Interviewer: We start with a nanobody against acylphosphatase from a Bacteroidota bacterium.

The target sequence is: MSNNIEKKHVKIIVSGKVQGVGFRYQTYQEAIKLGIFGYVKNQLDRTVLIEVEGDAYKVDIFIEWCKHGTSFSRVDNIKIVDLPIENLDKFVIR

The starting design is: EVQLLESGGGLVQPGGSLRLSCAASGRTDTIRIMGWFRQAPGKGREFVATILWAIGSTYYGDSVKGRFTISRDNSKNTAYLQMNSLRAEDTAVYYCAAISPPTPEFVLPEKYDYWGQGTQVTVSS

Predicted complex (target, then binder):
Amino acid sequence: MSNNIEKKHVKIIVSGKVQGVGFRYQTYQEAIKLGIFGYVKNQLDRTVLIEVEGDAYKVDIFIEWCKHGTSFSRVDNIKIVDLPIENLDKFVIR
Amino acid sequence: EVQLLESGGGLVQPGGSLRLSCAASGRTDTIRIMGWFRQAPGKGREFVATILWAIGSTYYGDSVKGRFTISRDNSKNTAYLQMNSLRAEDTAVYYCAAISPPTPEFVLPEKYDYWGQGTQVTVSS
């Protein structure tokens, strides 16, 4: 596989049973595991907002992970918006 | 569980084309990555191509990039491998494989949970 230098930066809005179920912490753990950067936060409309930047294939795997969901959450839909590269260097829970 | 069934293999001349199919059945809603590997006699399984099931992103091994195309039809739970400009060194048993939780290590055959039984592709004049 030879596309390892391409970067991707996206905003992801996650709908479903995703607040109050440990989803932000699991998102943080997955981002650290993959080596991608950004943040995750709960929104007032009960969605979860995620911003991630990193190697494109790792960001794609992360998006696929979001759609898979977790044991205690239910992901009903995601909306993805491409963003310019900003060279983020950490991942935080907000 | 998930079952995978390959079809479309056969004998083809160099420069020819062939289209493989991999139909998934069972608990197909759990599949997140589907891919193709191949194994020539006396060699290990070589990564050929993969597709991320929900978002449709594709990745290819260097030896097939530009010649092979992986695609999917989610309504049929089926992945396809279009193989163009075939060469003698493409001769192998081609295996369809799938992973439930997504992983960036999708080029490693040991990460795949489900495998088909394989279909033979022979490129010979």
């Amino acid at each position: 596989m030879s596309n390892n230098i391409e970067k991707k930066h996206v905003k992801i809005i996650v709908s479903g049973k995703v607040q109050g179920v440990g989803f932000r912490y699991q998102t943080y753990q997955e981002a650290i595991k993959l080596g991608i950067f950004g943040y995750v936060k709960n929104q007032l409309d009960r969605t979860v907002l995620i911003e991630v930047e990193g190697d494109a294939y790792k960001v794609d795997i992360f998006i696929e992970w979001c759609k898979h969901g977790t044991s205690f959450s239910r992901v009903d839909n995601i909306k993805i918006v491409d963003l310019p590269i900003e060279n983020l260097d950490k991942f935080v829970i907000r | 569980e998930v079952q995978l069934l390959e079809s479309g293999g056969g004998l083809v001349q160099p420069g020819g084309s062939l289209r493989l199919s991999c139909a998934a059945s069972g608990r197909t809603d759990t599949i997140r990555i589907m891919g193709w590997f191949r194994q020539a006699p006396g060699k290990g399984r070589e990564f050929v191509a993969t597709i991320l099931w929900a978002i449709g992103s594709t990745y290819y091994g260097d030896s097939v990039k530009g010649r092979f195309t992986i695609s999917r039809d989610n309504s049929k739970n089926t992945a396809y491998l279009q193989m163009n400009s075939l060469r003698a060194e493409d001769t192998a048993v081609y295996y369809c494989a799938a992973i439930s939780p997504p992983t960036p290590e999708f080029v490693l055959p040991e990460k795949y949970d489900y495998w088909g039984q394989g279909t033979q592709v022979t490129v010979s004049s």

How does it sit?

Designer: It lies against a helical face of the target. Numbering is sequential, not by an antibody scheme. From the binder's CDR2, Ser57 and Tyr59 hydrogen-bond to target Asp60, the backbones of Ala54 and Ile55 bond to target Glu64, and Leu52 rests on target Asp60 and Ile61. From CDR3, Pro102, Pro104 and Phe106 cover the target's Leu34, Tyr57, Ile61 and Trp65. CDR1's Arg32 reaches target Glu64 and His68. All structures and changes in binding here are predictions, not measurements.

Interviewer: Each candidate is compared with the best design so far, the template. What does Y59K in CDR2 do?

Designer: It ranks worse. Lysine still touches target Tyr57, but the tyrosine's hydrogen bond to target Asp60 is gone, and some packing elsewhere loosens. A positive charge near an aspartate seems no substitute for a well-placed hydroxyl.

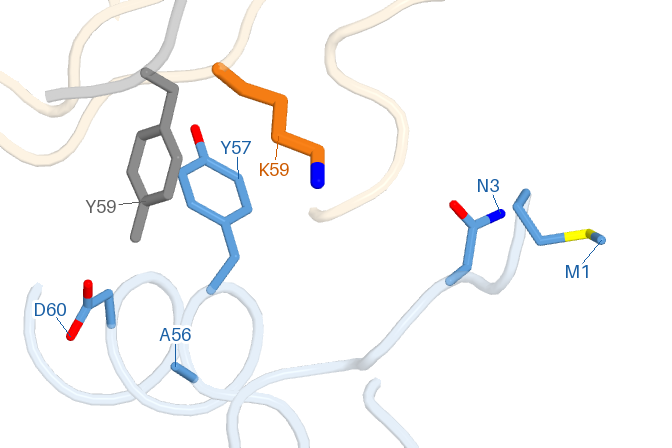
Y59K near target Tyr57 and Asp60, with the old side chain gray, the new one orange and target residues blue. These views use one predicted model apiece and draw its polar contacts as dashes; the text counts only contacts that most of the models share.

Interviewer: And P104H, in CDR3?

Designer: The ranking is about level, so the template stays. Histidine keeps the contacts with target Leu34 and Tyr57 and trades Ile61 for Lys58, apparently an even exchange.

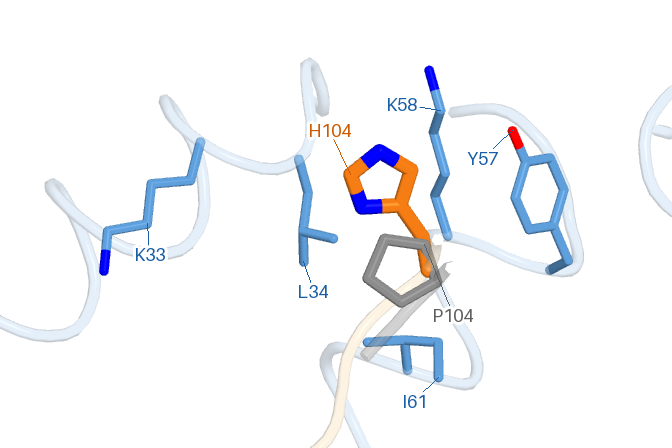
P104H with target Leu34, Tyr57, Lys58 and Ile61.

Interviewer: What about P102L, in the same loop?

Designer: That is a better predicted binder, and it becomes the template. Leucine meets the same target residues as proline: Ile61, Glu64 and Trp65. Its longer, nonpolar side chain probably fills that largely greasy patch more fully, even though binder Pro104 slips off target Ile61.

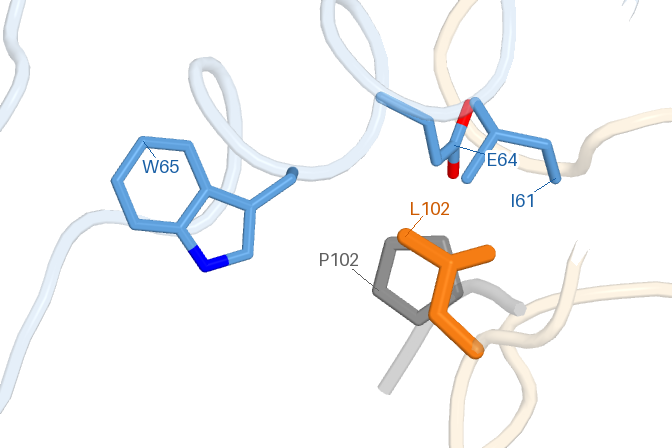
P102L with target Ile61, Glu64 and Trp65.

Interviewer: How does F106Q, further along CDR3, compare?

Designer: It scores far below the template. Phenylalanine lies against target Met1, Tyr57 and Ile61, whereas glutamine retains only Met1. A polar amide seems a poor cover for that hydrophobic surface.

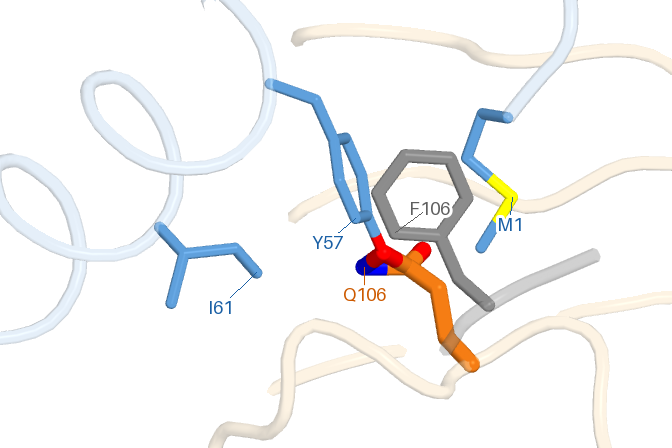
F106Q with target Met1, Tyr57 and Ile61.

Interviewer: Suppose we take P104F.

Designer: The candidate is inferior by the score. Phenylalanine keeps target Leu34 and Tyr57 and adds Lys58, just as histidine does, so the contacts don't explain the drop. Reaching more residues need not improve a design.

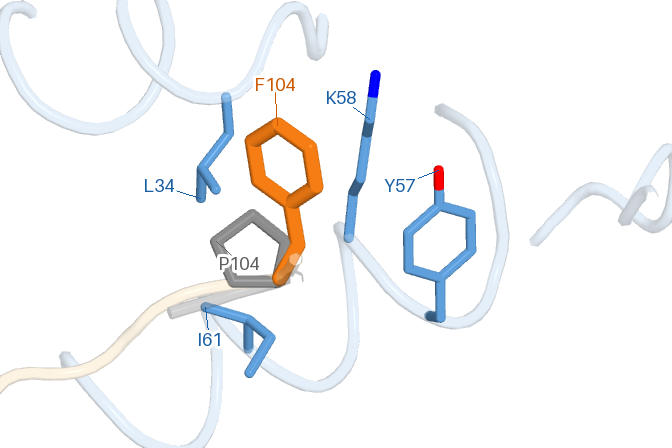
P104F with target Leu34, Tyr57, Lys58 and Ile61.

Interviewer: Over in CDR1, what comes of I33A?

Designer: It is predicted to bind more weakly. Isoleucine only grazes target Ile61, and alanine has no stable contact. Yet binder Leu52 loses target Ile61, Leu102 loses Trp65, and Pro104 shifts from Tyr57 to Ile61. I infer that Ile33 supports the loops that do the binding.

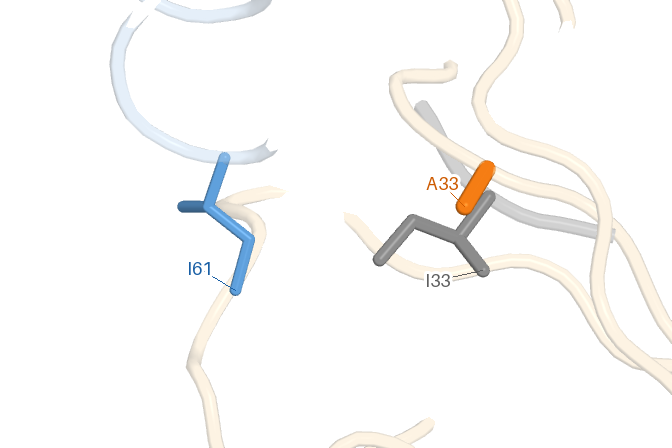
I33A with target Ile61.

Interviewer: And I55M, in CDR2?

Designer: It ranks about the same and is not kept. Methionine holds the backbone bond to target Glu64 and the packing on Ile63 and Lys67, gives up Asp60, and adds packing on Glu64 and Ile78. Meanwhile binder Ser57 loses its hydrogen bond to Asp60, so gains and losses may cancel.

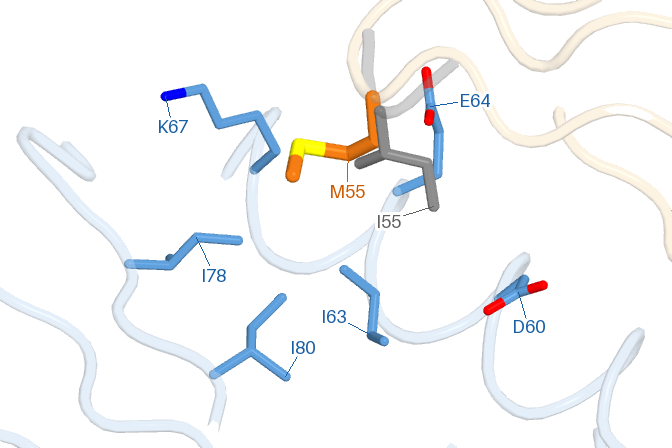
I55M with target Asp60, Ile63, Glu64, Lys67 and Ile78.

Interviewer: What happens with F106W?

Designer: We get a poorer predicted binder. Tryptophan still covers target Tyr57 and Ile61 but loses Met1. An aromatic ring preserves the main packing, though the larger one may fit less neatly.

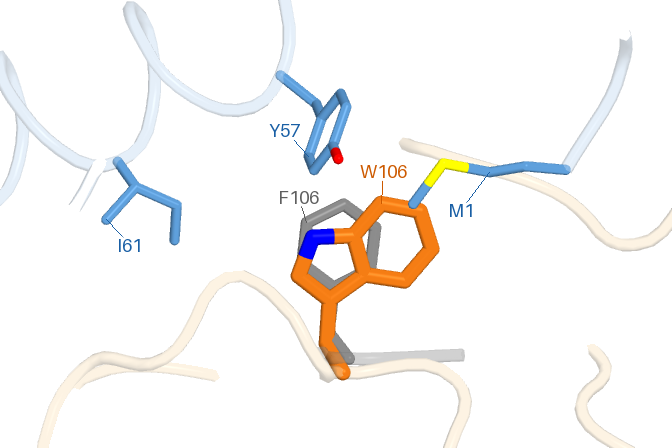
F106W with target Met1, Tyr57 and Ile61.

Interviewer: And F106R at the same position?

Designer: That ranks far worse. The candidate has no reliable placement on the target, so I can't describe its contacts. Putting a charge where phenylalanine covers target Met1, Tyr57 and Ile61 is a likely cause.

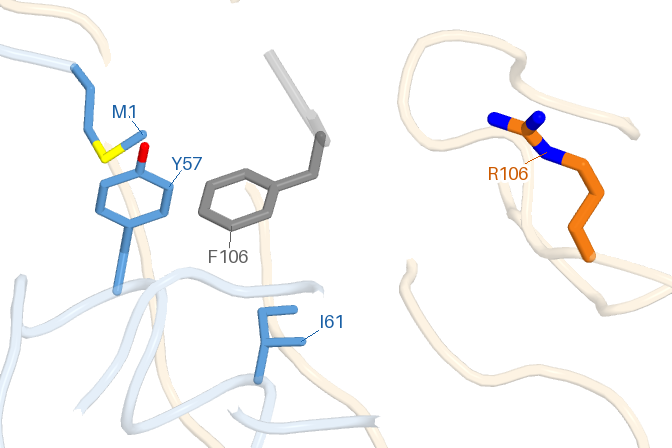
F106R overlaid on the template's pose, with target Met1, Tyr57 and Ile61.

Interviewer: How does Y59K fare now that the template carries Leu102?

Designer: It scores far below, a larger drop than before. In this template the tyrosine rests against target Met1, Tyr57 and Asp60 and hydrogen-bonds to Asp60. Lysine holds none of these steadily, and binder Phe106 also loses Met1. The tyrosine seems to have more to lose in this setting.

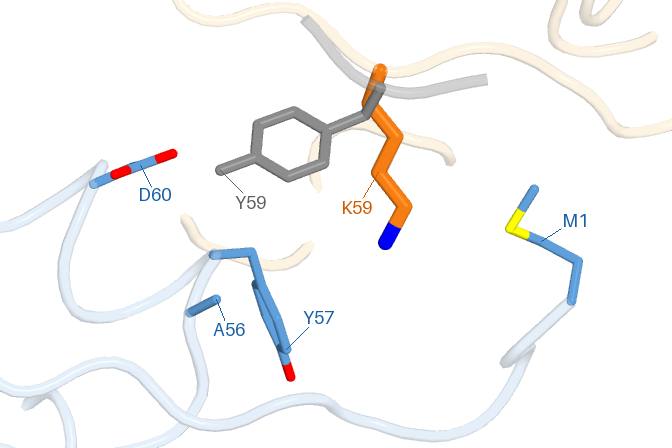
Y59K with target Met1, Tyr57 and Asp60.

Interviewer: What of S57K, nearby in the binder's CDR2?

Designer: It is predicted to bind more tightly, and it joins Leu102 in the template. Serine's hydrogen bond to target Asp60 goes, while lysine stays in contact with that residue. Attraction between opposite charges is a plausible reason, although no salt bridge appears. Unlike at position 59, lysine here displaces no aromatic ring.

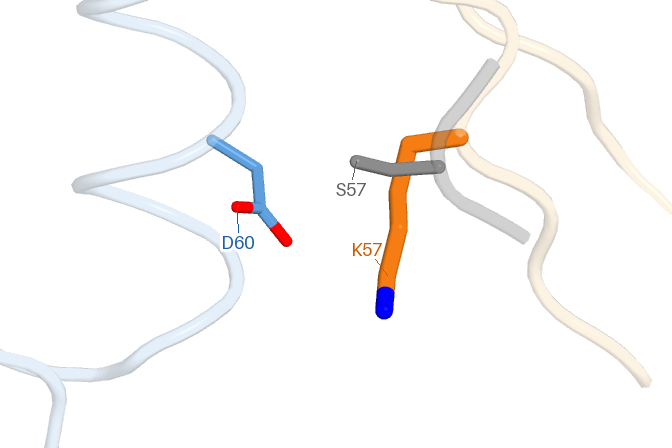
S57K with target Asp60.

Interviewer: Back in CDR3, how does F106V do?

Designer: It is far inferior by the score. Valine only brushes target Tyr57 and Ile61, which phenylalanine covers. Being hydrophobic is evidently not enough, and the side chain probably needs the ring's reach.

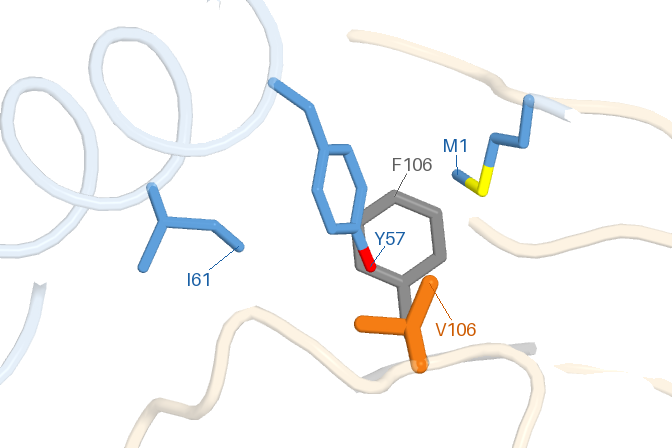
F106V with target Met1, Tyr57 and Ile61.

Interviewer: And L52Y, in CDR2?

Designer: The candidate ranks much worse, and its position on the target becomes uncertain. Leucine nestles against target Asp60, Ile61 and Glu64 in the middle of the interface, where a long, rigid tyrosine may not fit.

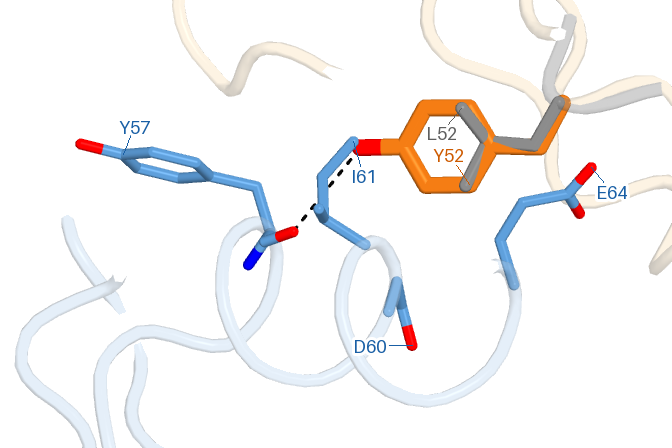
L52Y with target Tyr57, Asp60, Ile61 and Glu64.

Interviewer: What does T103F in CDR3 give?

Designer: A poorer predicted binder. Threonine and phenylalanine alike only skim target Ile61, so the ring gains no real packing. The contacts leave the decline unexplained.

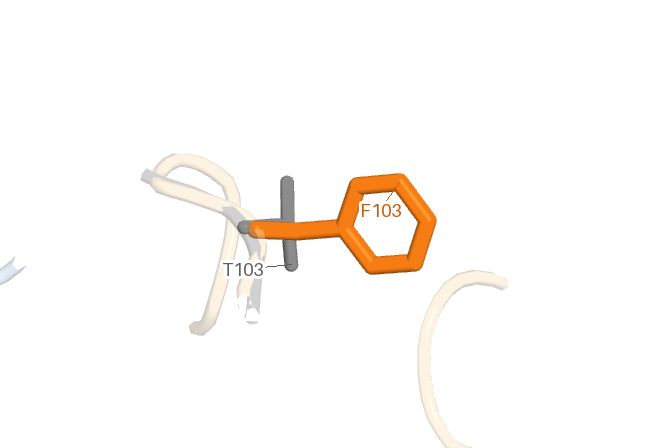
T103F, with no target residue close enough to be drawn.

Interviewer: Returning to CDR2, what about I55V?

Designer: It scores below the template. Valine keeps the backbone bond to target Glu64 and the contacts with Ile63 and Lys67, and it also touches Glu64. No partner is lost, but since methionine is tolerated, the shorter side chain may simply fill the space less well.

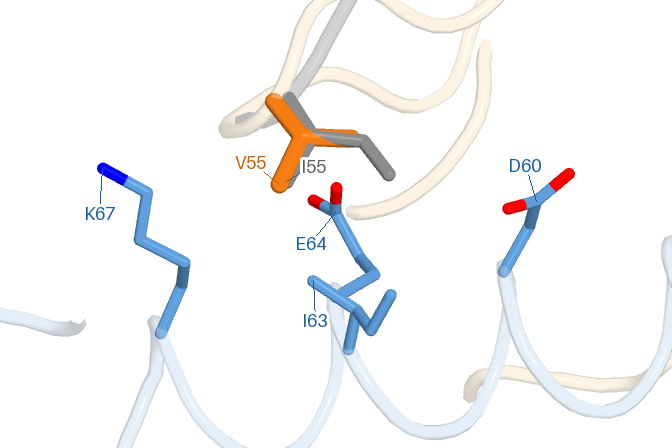
I55V with target Asp60, Ile63, Glu64 and Lys67.

Interviewer: And L52Q?

Designer: It is predicted to bind far more weakly, with no dependable pose. Glutamine is near leucine's size but polar, and may be ill suited to burial against target Ile61. Taken with tyrosine, it suggests this position needs both a compact shape and a nonpolar surface.

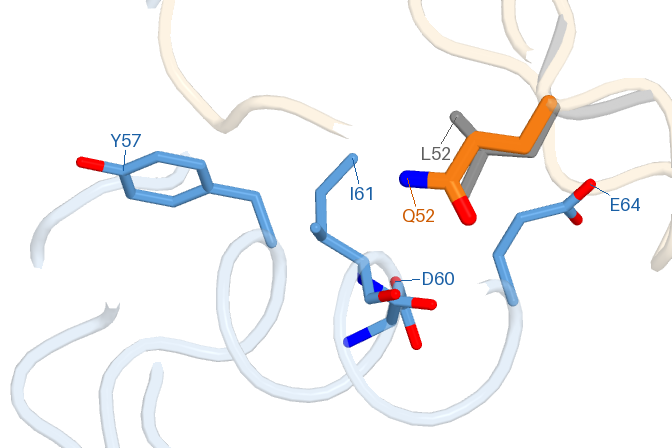
L52Q overlaid on the template's pose, with target Tyr57, Asp60, Ile61 and Glu64.

Interviewer: Where does F106K land?

Designer: It ranks far worse. As with arginine, no trustworthy arrangement of the complex emerges. A flexible, charged side chain presumably cannot stand in for a flat ring on target Tyr57 and Ile61.

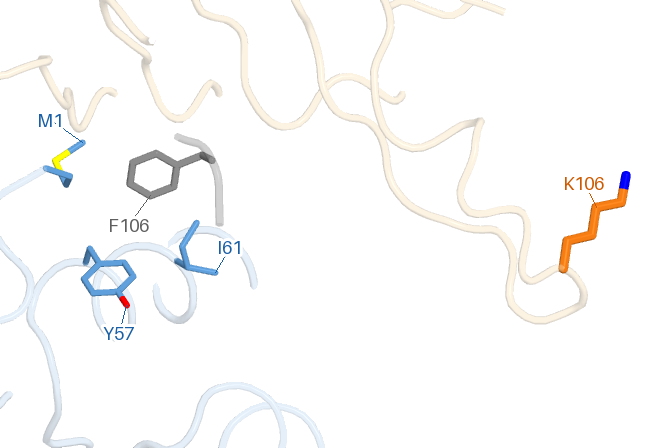
F106K overlaid on the template's pose, with target Met1, Tyr57 and Ile61.

Interviewer: And its neighbor in CDR3, with V107I?

Designer: The score is essentially unchanged, and the template keeps valine. Either side chain touches only Met1, at the target's N-terminus, where the extra carbon seems to add little.

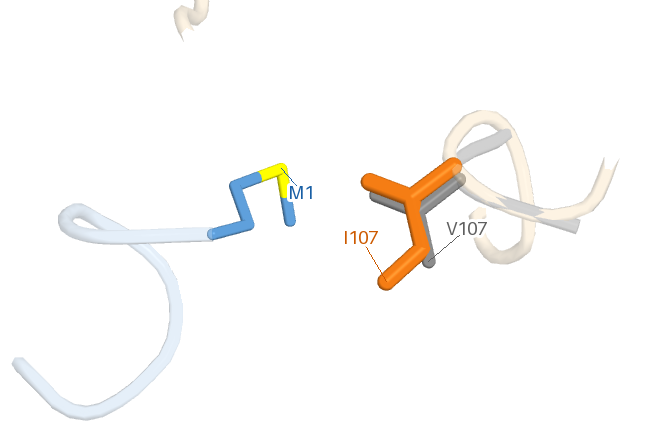
V107I with target Met1.

Interviewer: What does P101V do, earlier in that loop?

Designer: It is superior by the score and is carried forward. Neither proline nor valine makes a lasting contact with the target, so contacts don't account for the gain. Removing proline's backbone constraint might let the adjacent Leu102 settle better, but that is conjecture.

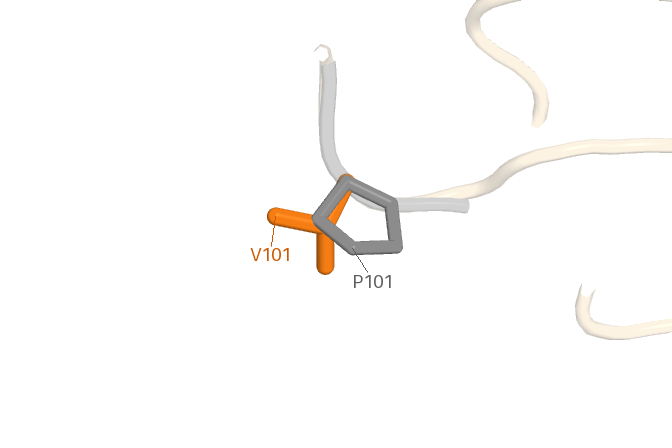
P101V, with no target residue close enough to be drawn.

Interviewer: Which design comes out best overall?

Designer: The one carrying S57K, P101V and P102L. It ranks far better than the starting design, and its interface is predicted with confidence.

Its sequence is: EVQLLESGGGLVQPGGSLRLSCAASGRTDTIRIMGWFRQAPGKGREFVATILWAIGKTYYGDSVKGRFTISRDNSKNTAYLQMNSLRAEDTAVYYCAAISVLTPEFVLPEKYDYWGQGTQVTVSS

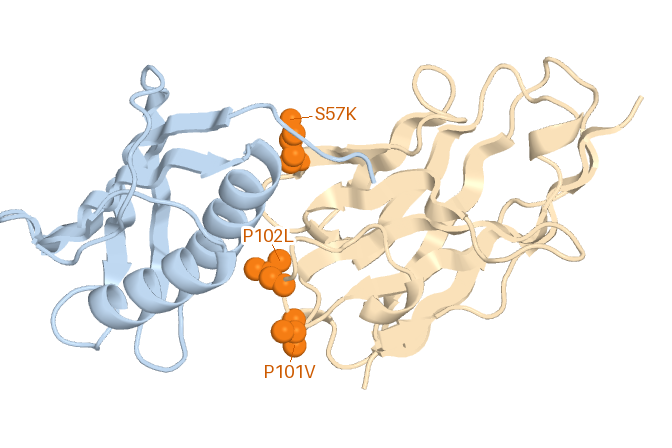
The whole final complex, with the target pale blue, the binder pale orange and the side chains that differ from the start as orange spheres.

Interviewer: So what does this target want from a binder?

Designer: The predictions favor close-fitting, nonpolar cover around target Ile61. That means leucine at binder position 52, leucine at 102 reaching target Trp65, and phenylalanine at 106, which outranks every alternative tried. Proline at 104 serves target Leu34 and Tyr57, and isoleucine or methionine at 55 suits target Ile63 and Lys67.

Polar contacts border that cover. Target Asp60 takes a hydrogen bond from binder Tyr59 and has binder Lys57 alongside. Target Glu64 bonds to the binder's backbone at Trp53, Ala54 and Ile55, and target His68 bonds to binder Arg32, though no candidate tests that arginine. Behind the interface, the predictions favor Ile33 and Val101, probably for loop support and shape.

What they disfavor is charged, polar or small side chains at 106, tyrosine or glutamine at 52, lysine at 59, shorter side chains at 33 or 55, and phenylalanine at 103 or 104.